Biochemist: Let's start with the two chains. The target is a programmed cell death protein-like protein from Hexamita inflata, possibly just one domain of it.
Target sequence: MFNQGYGQMPGYGMPQMPGQGMPQMGMGMQQPMGMGMGMAQQSMNMAMGMANNMMGGMMGQVDPMAMARFNALDSDHSGTITVQEIQKAYQQFKFSAQSAKLLLQAVSDKTYIDAQTFPVFDQYIMSFYNVFMQCSMGQQTIQAPQVQQAVMMLNFKVQQPTLMALIQKYDSDHRGVEFGEFMSICAYLLITSKLMTKFDQKNSGILTLDMNGLQALGLWFL
The binder is a 64-residue minibinder.
Starting binder sequence: SREIKAEQAKFMIRILHNVFRELKSVGGSKKQINKIKKLFRKFVRFAKKFDDDFDAEAAFKLIA

The predicted pose of the binder on its target:
Amino acid sequence: MFNQGYGQMPGYGMPQMPGQGMPQMGMGMQQPMGMGMGMAQQSMNMAMGMANNMMGGMMGQVDPMAMARFNALDSDHSGTITVQEIQKAYQQFKFSAQSAKLLLQAVSDKTYIDAQTFPVFDQYIMSFYNVFMQCSMGQQTIQAPQVQQAVMMLNFKVQQPTLMALIQKYDSDHRGVEFGEFMSICAYLLITSKLMTKFDQKNSGILTLDMNGLQALGLWFL
Amino acid sequence: SREIKAEQAKFMIRILHNVFRELKSVGGSKKQINKIKKLFRKFVRFAKKFDDDFDAEAAFKLIA
């Protein structure tokens, strides 16, 4: 599915999942026997694959596959990737313009992604794709239990009522969350995590805001 | 750049910590848990290498 309209999807080997693809967990159904261990093994295989892919970059190696993905997104060859280029690349997956802006803001202090910031962006896209493919079992959509599994695998800190509200917001046809809609949920969770880090300088886990602080924080969502 | 590598390492630390917790919760084998702990420690060292302000001691306590 994700190899259409974008050339090669992020992750390069988009017909395969990192590590080992596991069967769908059946989170919207009664869980099979051994589901907890199967899910943990699936998460472990994904994390080991991601760690192996990153190890070269940590040791100073250039990843030619990341370069190819950058060039594919940089459609006008400006050396930068804009919100519009992100949205266009993923709009066939129901990824909104606002979500593209939030994702860019989550990884960049500029209005664009350049070659220096692209590895962070690329890693998030690969992680979202790999987790989605693992939880969807190759299907085009995932349901709320699989979304909950996926955000847990990505270590997003979100309470279930908030996650359900996000699912309701982004599942546009109410037939399940497609990859672009999942990316939108992830983009929201990612920018809110960045804002928490940015404004909670004492690392207390609680923000105390006056009216101006609330207005300033709210501007990130316009 | 150095900041990008630090951010990547911290991202991987979060993923590996989640896997560690899942394995502990379901009674994963010592072999599985030790594999994840080894990778976790490696990325903690990367995060410290690329960000002098990263609290590696707090991170190591997460898998103690």
How does it sit?

Structural biologist: It lays two helices on the target. The first, roughly binder residues 4 to 26, runs from the target's Pro119, Val120 and Tyr124, past Leu154, to Ser43 and Met37. The second, roughly binder residues 32 to 50, lies along a methionine-rich stretch of the target from Met44 to Met58. Most of the contact is nonpolar, with a few hydrogen bonds. Everything we discuss is computed, not measured: the poses are modelled, and each change in binding is read from a structure prediction model's own judgement of the interface.

Biochemist: The first mutant carries three mutations on helix 1: leucine in place of Gln8, asparagine in place of Arg14 and glutamine in place of Glu22. Gln8 packs on the target's Met54 and Met58 and hydrogen-bonds to the backbone of its Pro119. Arg14 uses its own backbone to hydrogen-bond to the target's Asn155, and Glu22 hydrogen-bonds to the target's Ser43. Is binding better with all three, or not?

Structural biologist: Better, yes, by prediction, and this becomes the parent sequence. Leu8 gives up the hydrogen bond but packs on the target's Met58, Val120, Gln123 and Tyr124. Asn14 keeps the backbone bond, and Gln22 keeps Ser43 while adding Ala40. A nonpolar side chain plausibly suits the surface around position 8, but the three mutations came together, so none can take the credit alone.

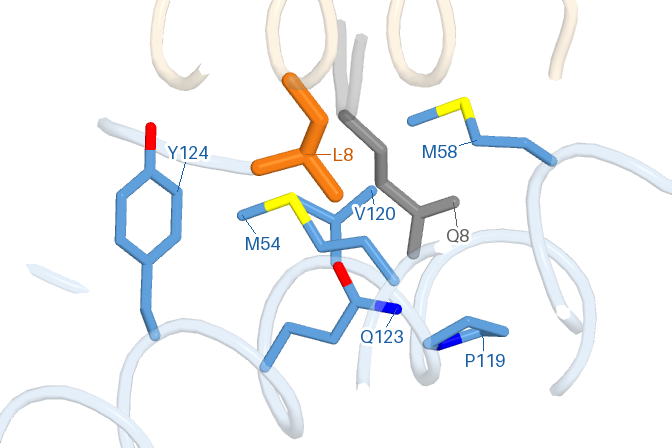
Leucine in place of Gln8, old side chain gray and new one orange, with the target's Met54, Met58, Pro119, Val120, Gln123 and Tyr124 in blue. Throughout, dashed lines are the polar contacts of just the one model drawn; only those that persist from model to model count as bonds in the text.

Biochemist: Next, threonine in place of Asn14, valine in place of Gln22 and methionine in place of Phe43. Asn14 and Gln22 make the contacts you just gave. Phe43, on helix 2, packs on the target's Ala51, Met54, Met55 and Met58. Characterise the effect of the trio on binding to the target.

Structural biologist: Unfavourable: predicted binding suffers badly, and the parent sequence stays. The model no longer places the binder with any confidence, so there are no new contacts to interpret. Valine can't replace Gln22's side-chain hydrogen bond, which may contribute, but the trio can't be untangled.

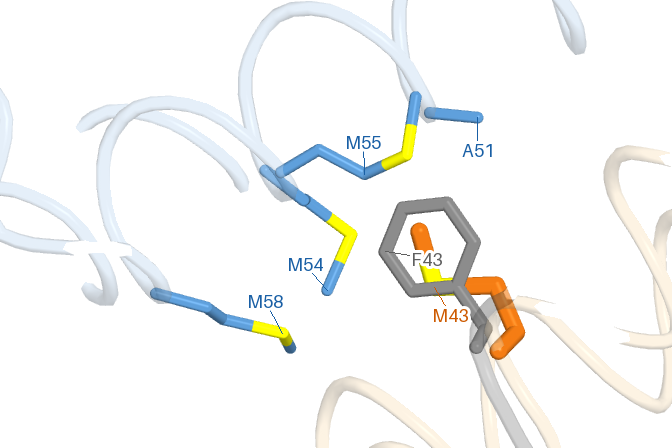
Methionine in place of Phe43, with the target's Ala51, Met54, Met55 and Met58.

Biochemist: Now a single mutation near the start of helix 1: alanine in place of Glu3, which has no steady contact with the target. Suppose it were present. Would this binder become a poorer one?

Structural biologist: No, about as good as before, according to the model. Ala3 doesn't touch the target either, so a neutral result is what one would expect. The parent sequence is kept.

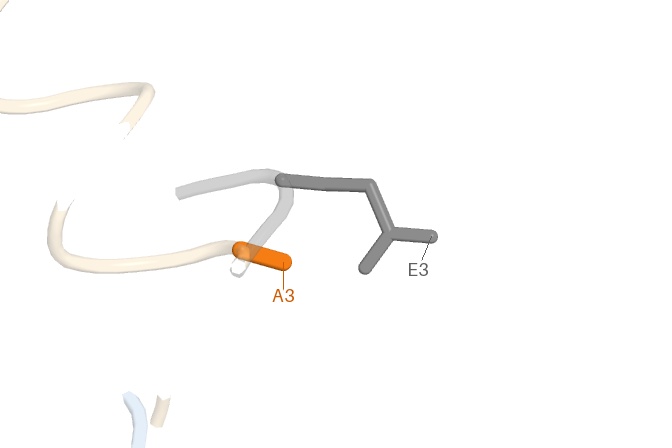
Alanine in place of Glu3, with no target residue close enough to be drawn.

Biochemist: Then valine in place of Ile15, in the middle of helix 1. Ile15 packs on the target's Ala47, Met50 and Leu154. Is binding better after that, or not?

Structural biologist: Not. It's predicted to be worse, so isoleucine stays. Val15 still reaches Ala47 and Met50 and picks up Met46, but it loses Leu154. Valine is the smaller side chain, and it probably fills this spot less completely.

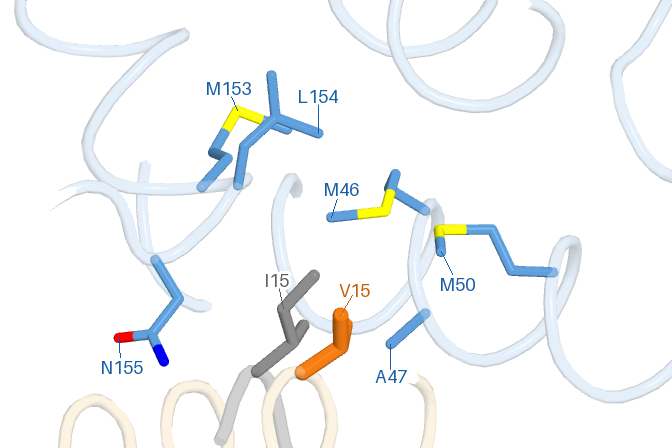
Valine in place of Ile15, with the target's Met46, Ala47, Met50, Met153, Leu154 and Asn155.

Biochemist: On helix 2, glutamine in place of Lys35, which packs on the target's Met44 and Met48. How would you characterise the effect?

Structural biologist: Neutral: modelled binding is essentially unaltered, and the parent sequence doesn't change. Gln35 keeps Met44 and loses Met48. Lysine's positive charge seems to matter little here, since neither methionine carries a charge to pair with it.

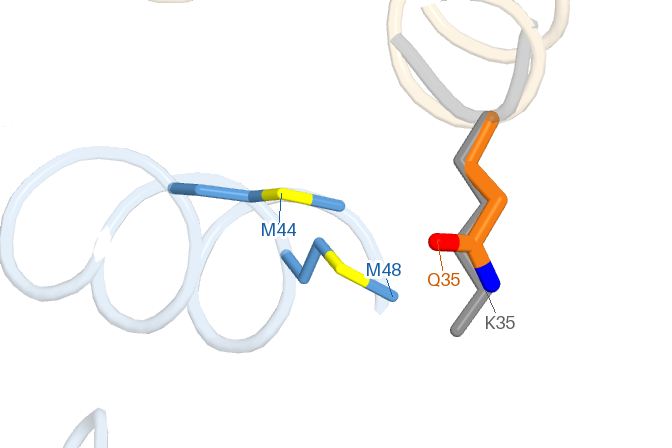
Glutamine in place of Lys35, with the target's Met44 and Met48.

Biochemist: Three mutations together on helix 2: glutamate in place of Lys42, leucine in place of Phe43 and arginine in place of Phe50. Lys42 packs on the target's Met55, Phe43 on Ala51, Met54, Met55 and Met58, and Phe50 on Met58. With all three present, would this be a poorer binder?

Structural biologist: No, about as good as before, as predicted, and the parent sequence stands. Yet the contacts thin out: Glu42 only grazes Met55, Leu43 keeps just Met54 and Met55, and Arg50 has no steady partner. A few helix 1 contacts shift too, some gained and some lost. The contacts don't explain why the result holds level, and one change could be masking another.

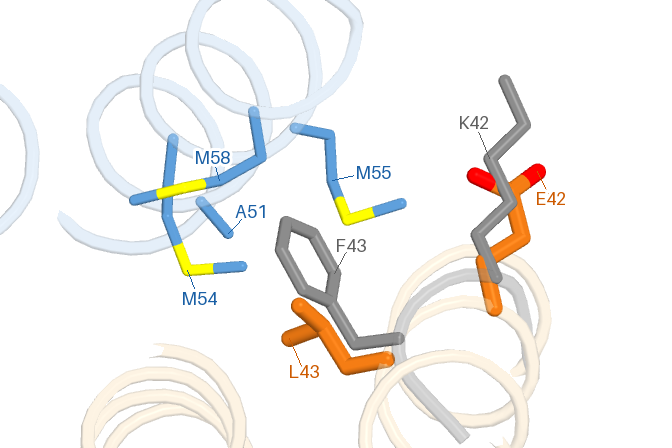
Leucine in place of Phe43 and glutamate in place of Lys42, with the target's Ala51, Met54, Met55 and Met58.

Biochemist: Also on helix 2, leucine in place of Phe46. The phenylalanine packs on the target's Met55, Met58 and Met59. Better afterwards, or not?

Structural biologist: Not better; the model expects weaker binding, and Phe46 stays. Leu46 holds on to Met55 alone. Leucine is smaller and lacks the aromatic ring, so it likely covers less of this methionine cluster.

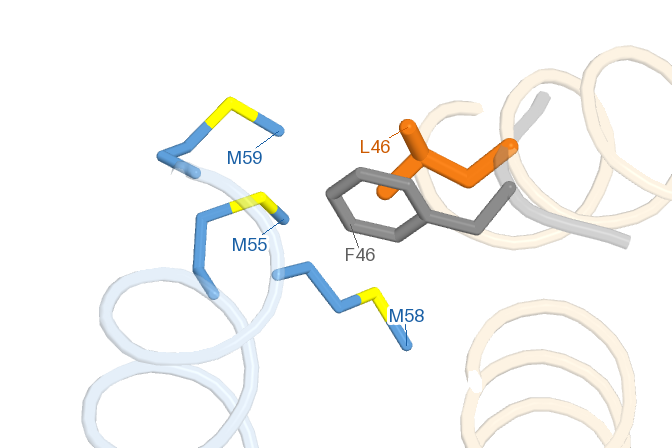
Leucine in place of Phe46, with the target's Met55, Met58 and Met59.

Biochemist: Back to helix 1, with glutamine in place of Glu7. The glutamate makes only light contact with the target's Ala106 and Tyr124. What is the effect on binding?

Structural biologist: Favourable: predicted binding improves, and Gln7 joins the parent sequence. It now packs on the target's Val120. The mutation removes a negative charge while keeping a polar side chain of similar size, and an uncharged group probably sits more easily beside valine.

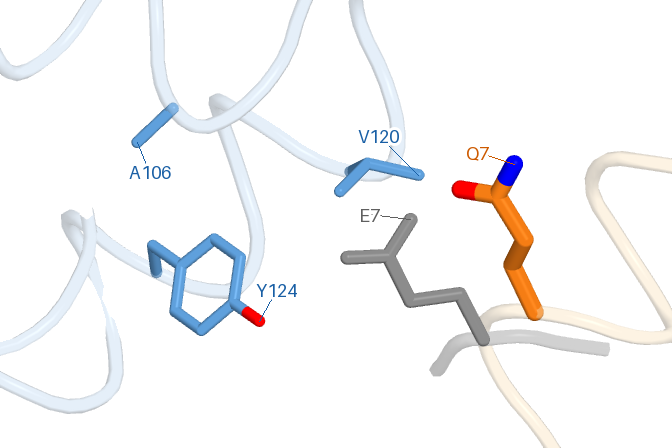
Glutamine in place of Glu7, with the target's Ala106, Val120 and Tyr124.

Biochemist: Next, glutamate in place of Gln22, which restores the starting residue at that one position. In the current parent sequence, Gln22 packs on the target's Met39 and Ala40 and hydrogen-bonds to Ser43. Would the mutant be a poorer binder?

Structural biologist: Yes, a much poorer one, by prediction, so Gln22 stays. Glu22 keeps the hydrogen bond to Ser43 but loses Met39 and Ala40. A likely reason is that a negative charge is poorly suited to those nonpolar neighbours. Because this mutation stands alone, it shows that glutamine is preferred to glutamate here.

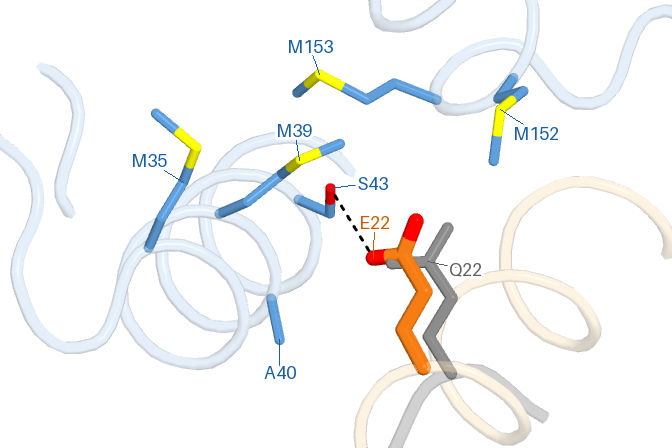
Glutamate in place of Gln22, with the target's Met35, Met39, Ala40, Ser43, Met152 and Met153.

Biochemist: And glutamine in place of Leu8, again a return to the starting residue. Leu8 now packs on the target's Met54, Pro119, Val120 and Gln123. Is binding better with glutamine, or not?

Structural biologist: Not. It's computed to be worse, and leucine is kept. Gln8 touches Met54, Met58 and Val120 but loses Pro119 and Gln123. A polar side chain probably gains less than leucine from a mostly nonpolar surface.

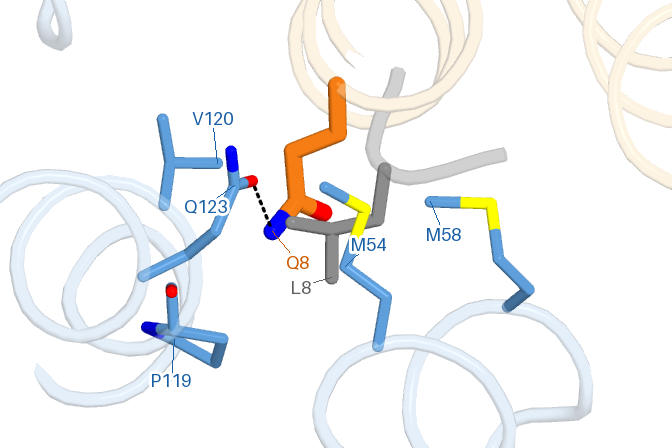
Glutamine in place of Leu8, with the target's Met54, Met58, Pro119, Val120 and Gln123.

Biochemist: One turn further along helix 1, methionine in place of Phe11. The phenylalanine packs on the target's Met50, Met54, Gln123 and Tyr124. Characterise that one.

Structural biologist: Favourable: binding is predicted to improve, and Met11 enters the parent sequence. Met11 itself touches fewer residues, Tyr124 and Leu154. Around it, though, Ile4 and Leu8 now pack on Tyr124, and Gln7 hydrogen-bonds to it. Perhaps the slimmer, more flexible methionine lets its neighbours gather around that tyrosine.

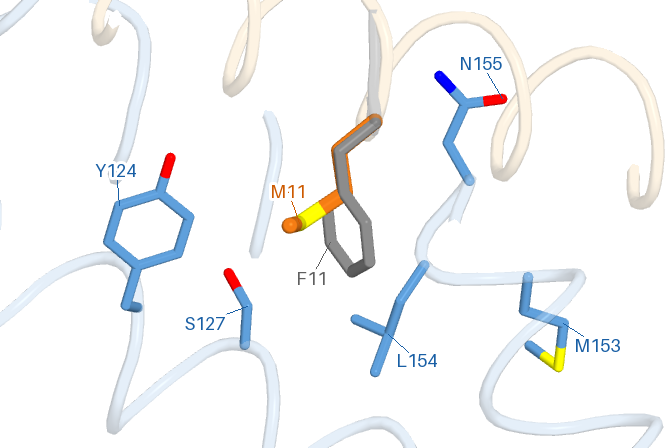
Methionine in place of Phe11, the old binder laid onto the new pose, with the target's Tyr124, Ser127, Met153, Leu154 and Asn155.

Biochemist: With Met11 in place, glutamate for Leu8. The leucine now packs on the target's Met54, Gln123 and Tyr124. Suppose the glutamate were present. A poorer binder?

Structural biologist: Yes, far poorer in the model's view, so Leu8 stays. Glu8 keeps only Gln123, and Ile4 loses Tyr124 as well. Placing a negative charge on a largely nonpolar patch is the likely problem.

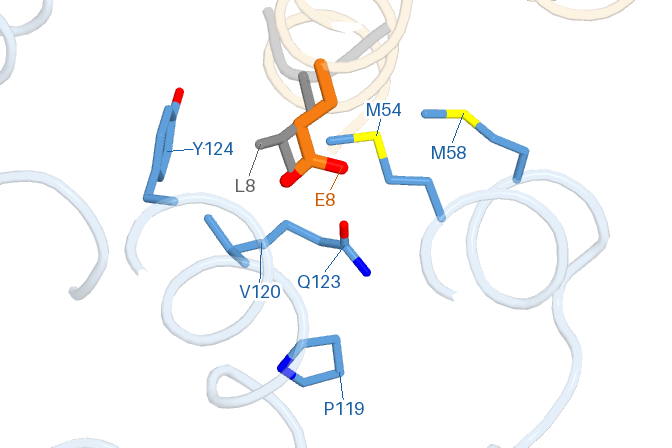
Glutamate in place of Leu8, with the target's Met54, Met58, Pro119, Val120, Gln123 and Tyr124.

Biochemist: Further along the same helix, methionine in place of Val19, which packs on the target's Ser43 and Met44. Better, or not?

Structural biologist: Not. Predicted binding is much worse, and valine remains. Met19 touches the same two residues, so its own contacts don't account for the drop. Nearby, Gln22 loses its hydrogen bond to Ser43 and Met12 loses Ala47. The longer side chain may be crowding this stretch.

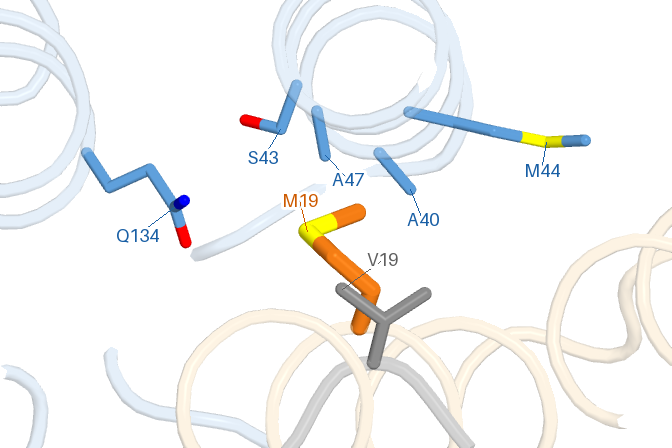
Methionine in place of Val19, with the target's Ala40, Ser43, Met44, Ala47 and Gln134.

Biochemist: Position 46 again, this time histidine in place of Phe46, which packs on the target's Met55, Met58 and Met59. What happens to binding?

Structural biologist: Unfavourable: it is expected to suffer, and the parent sequence stays. His46 keeps Met55 and Met58 but loses Met59. Histidine is aromatic too, but smaller and more polar, which probably suits methionines less well.

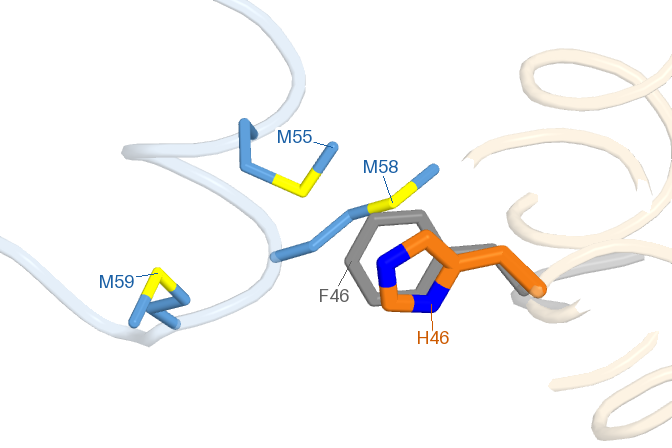
Histidine in place of Phe46, with the target's Met55, Met58 and Met59.

Biochemist: Then aspartate in place of Asn14. In this parent sequence, the asparagine side chain hydrogen-bonds to the backbone of the target's Met152 and Met153 and packs on Asn155. Would aspartate make a poorer binder?

Structural biologist: No, about as good as before, by the model's reckoning, and Asn14 is retained. Asp14 hydrogen-bonds to Asn155 instead. Ile4, Gln7 and Leu8 also shift from Tyr124 towards Pro119 and Val120. Both side chains are small and polar, which may be why the swap is tolerated.

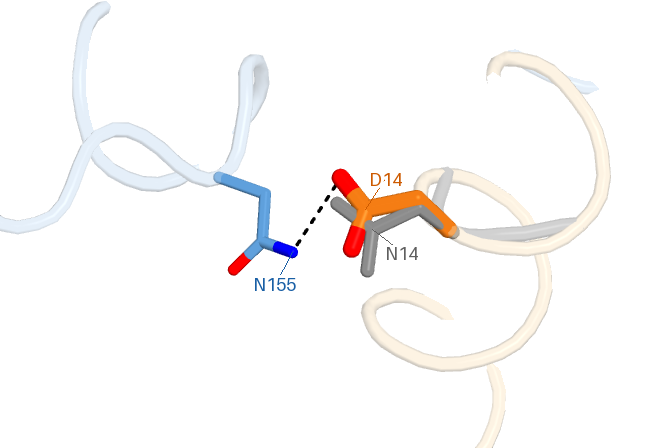
Aspartate in place of Asn14, the old binder laid onto the new pose, with the target's Asn155.

Biochemist: Finally, glutamine in place of Leu8 once more, now alongside Met11. Leu8 still packs on the target's Met54, Gln123 and Tyr124. Better this time, or not?

Structural biologist: Not; it's predicted to be worse here too. Gln8 keeps Met54 and Gln123 but loses Tyr124. The preference for leucine over the more polar glutamine therefore holds with either Phe11 or Met11 next door.

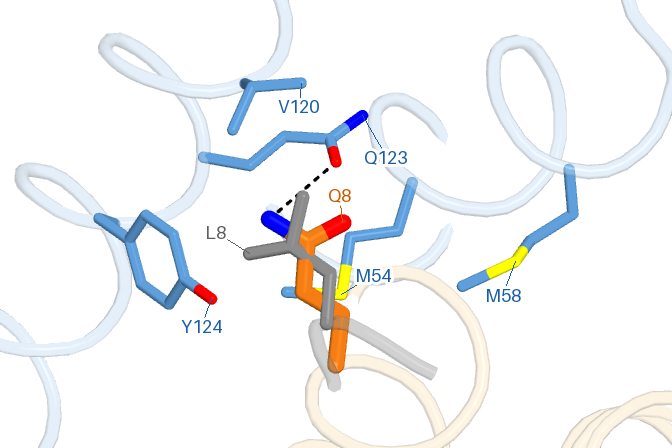
Glutamine in place of Leu8, with the target's Met54, Met58, Val120, Gln123 and Tyr124.

Biochemist: So which sequence comes out on top?

Structural biologist: The parent sequence that took in Met11. It differs from the start by Gln7, Leu8, Met11, Asn14 and Gln22, and it is predicted to bind far better than the starting design, with a confidently modelled interface.
Final binder sequence: SREIKAQLAKMMINILHNVFRQLKSVGGSKKQINKIKKLFRKFVRFAKKFDDDFDAEAAFKLIA

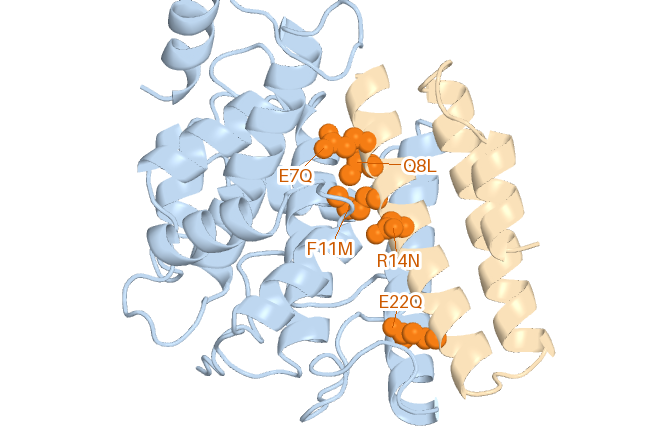
The whole final complex, target pale blue and binder pale orange, with the side chains that differ from the start as orange spheres.

Biochemist: What does this target want from a binder, then?

Structural biologist: The predictions favor nonpolar side chains of the right size against its methionine-rich helices. At position 8 that means leucine: glutamine is worse, glutamate far worse. At 15, isoleucine beats valine; at 19, valine beats methionine; at 46, phenylalanine beats both leucine and histidine. Position 11 prefers methionine to phenylalanine, so bigger isn't always better.

Biochemist: And the polar positions?

Structural biologist: Glutamine is favored over glutamate at 7, near the target's Val120 and Tyr124, and strongly so at 22, beside Ser43. At 14, asparagine and aspartate do equally well near Asn155. Positions 3 and 35 tolerate the single changes tried. Positions 42, 43 and 50 are less certain, because they changed only in groups. The main things to avoid are a negative charge at 8 or 22, and assuming that a side chain which keeps its contacts also keeps its binding.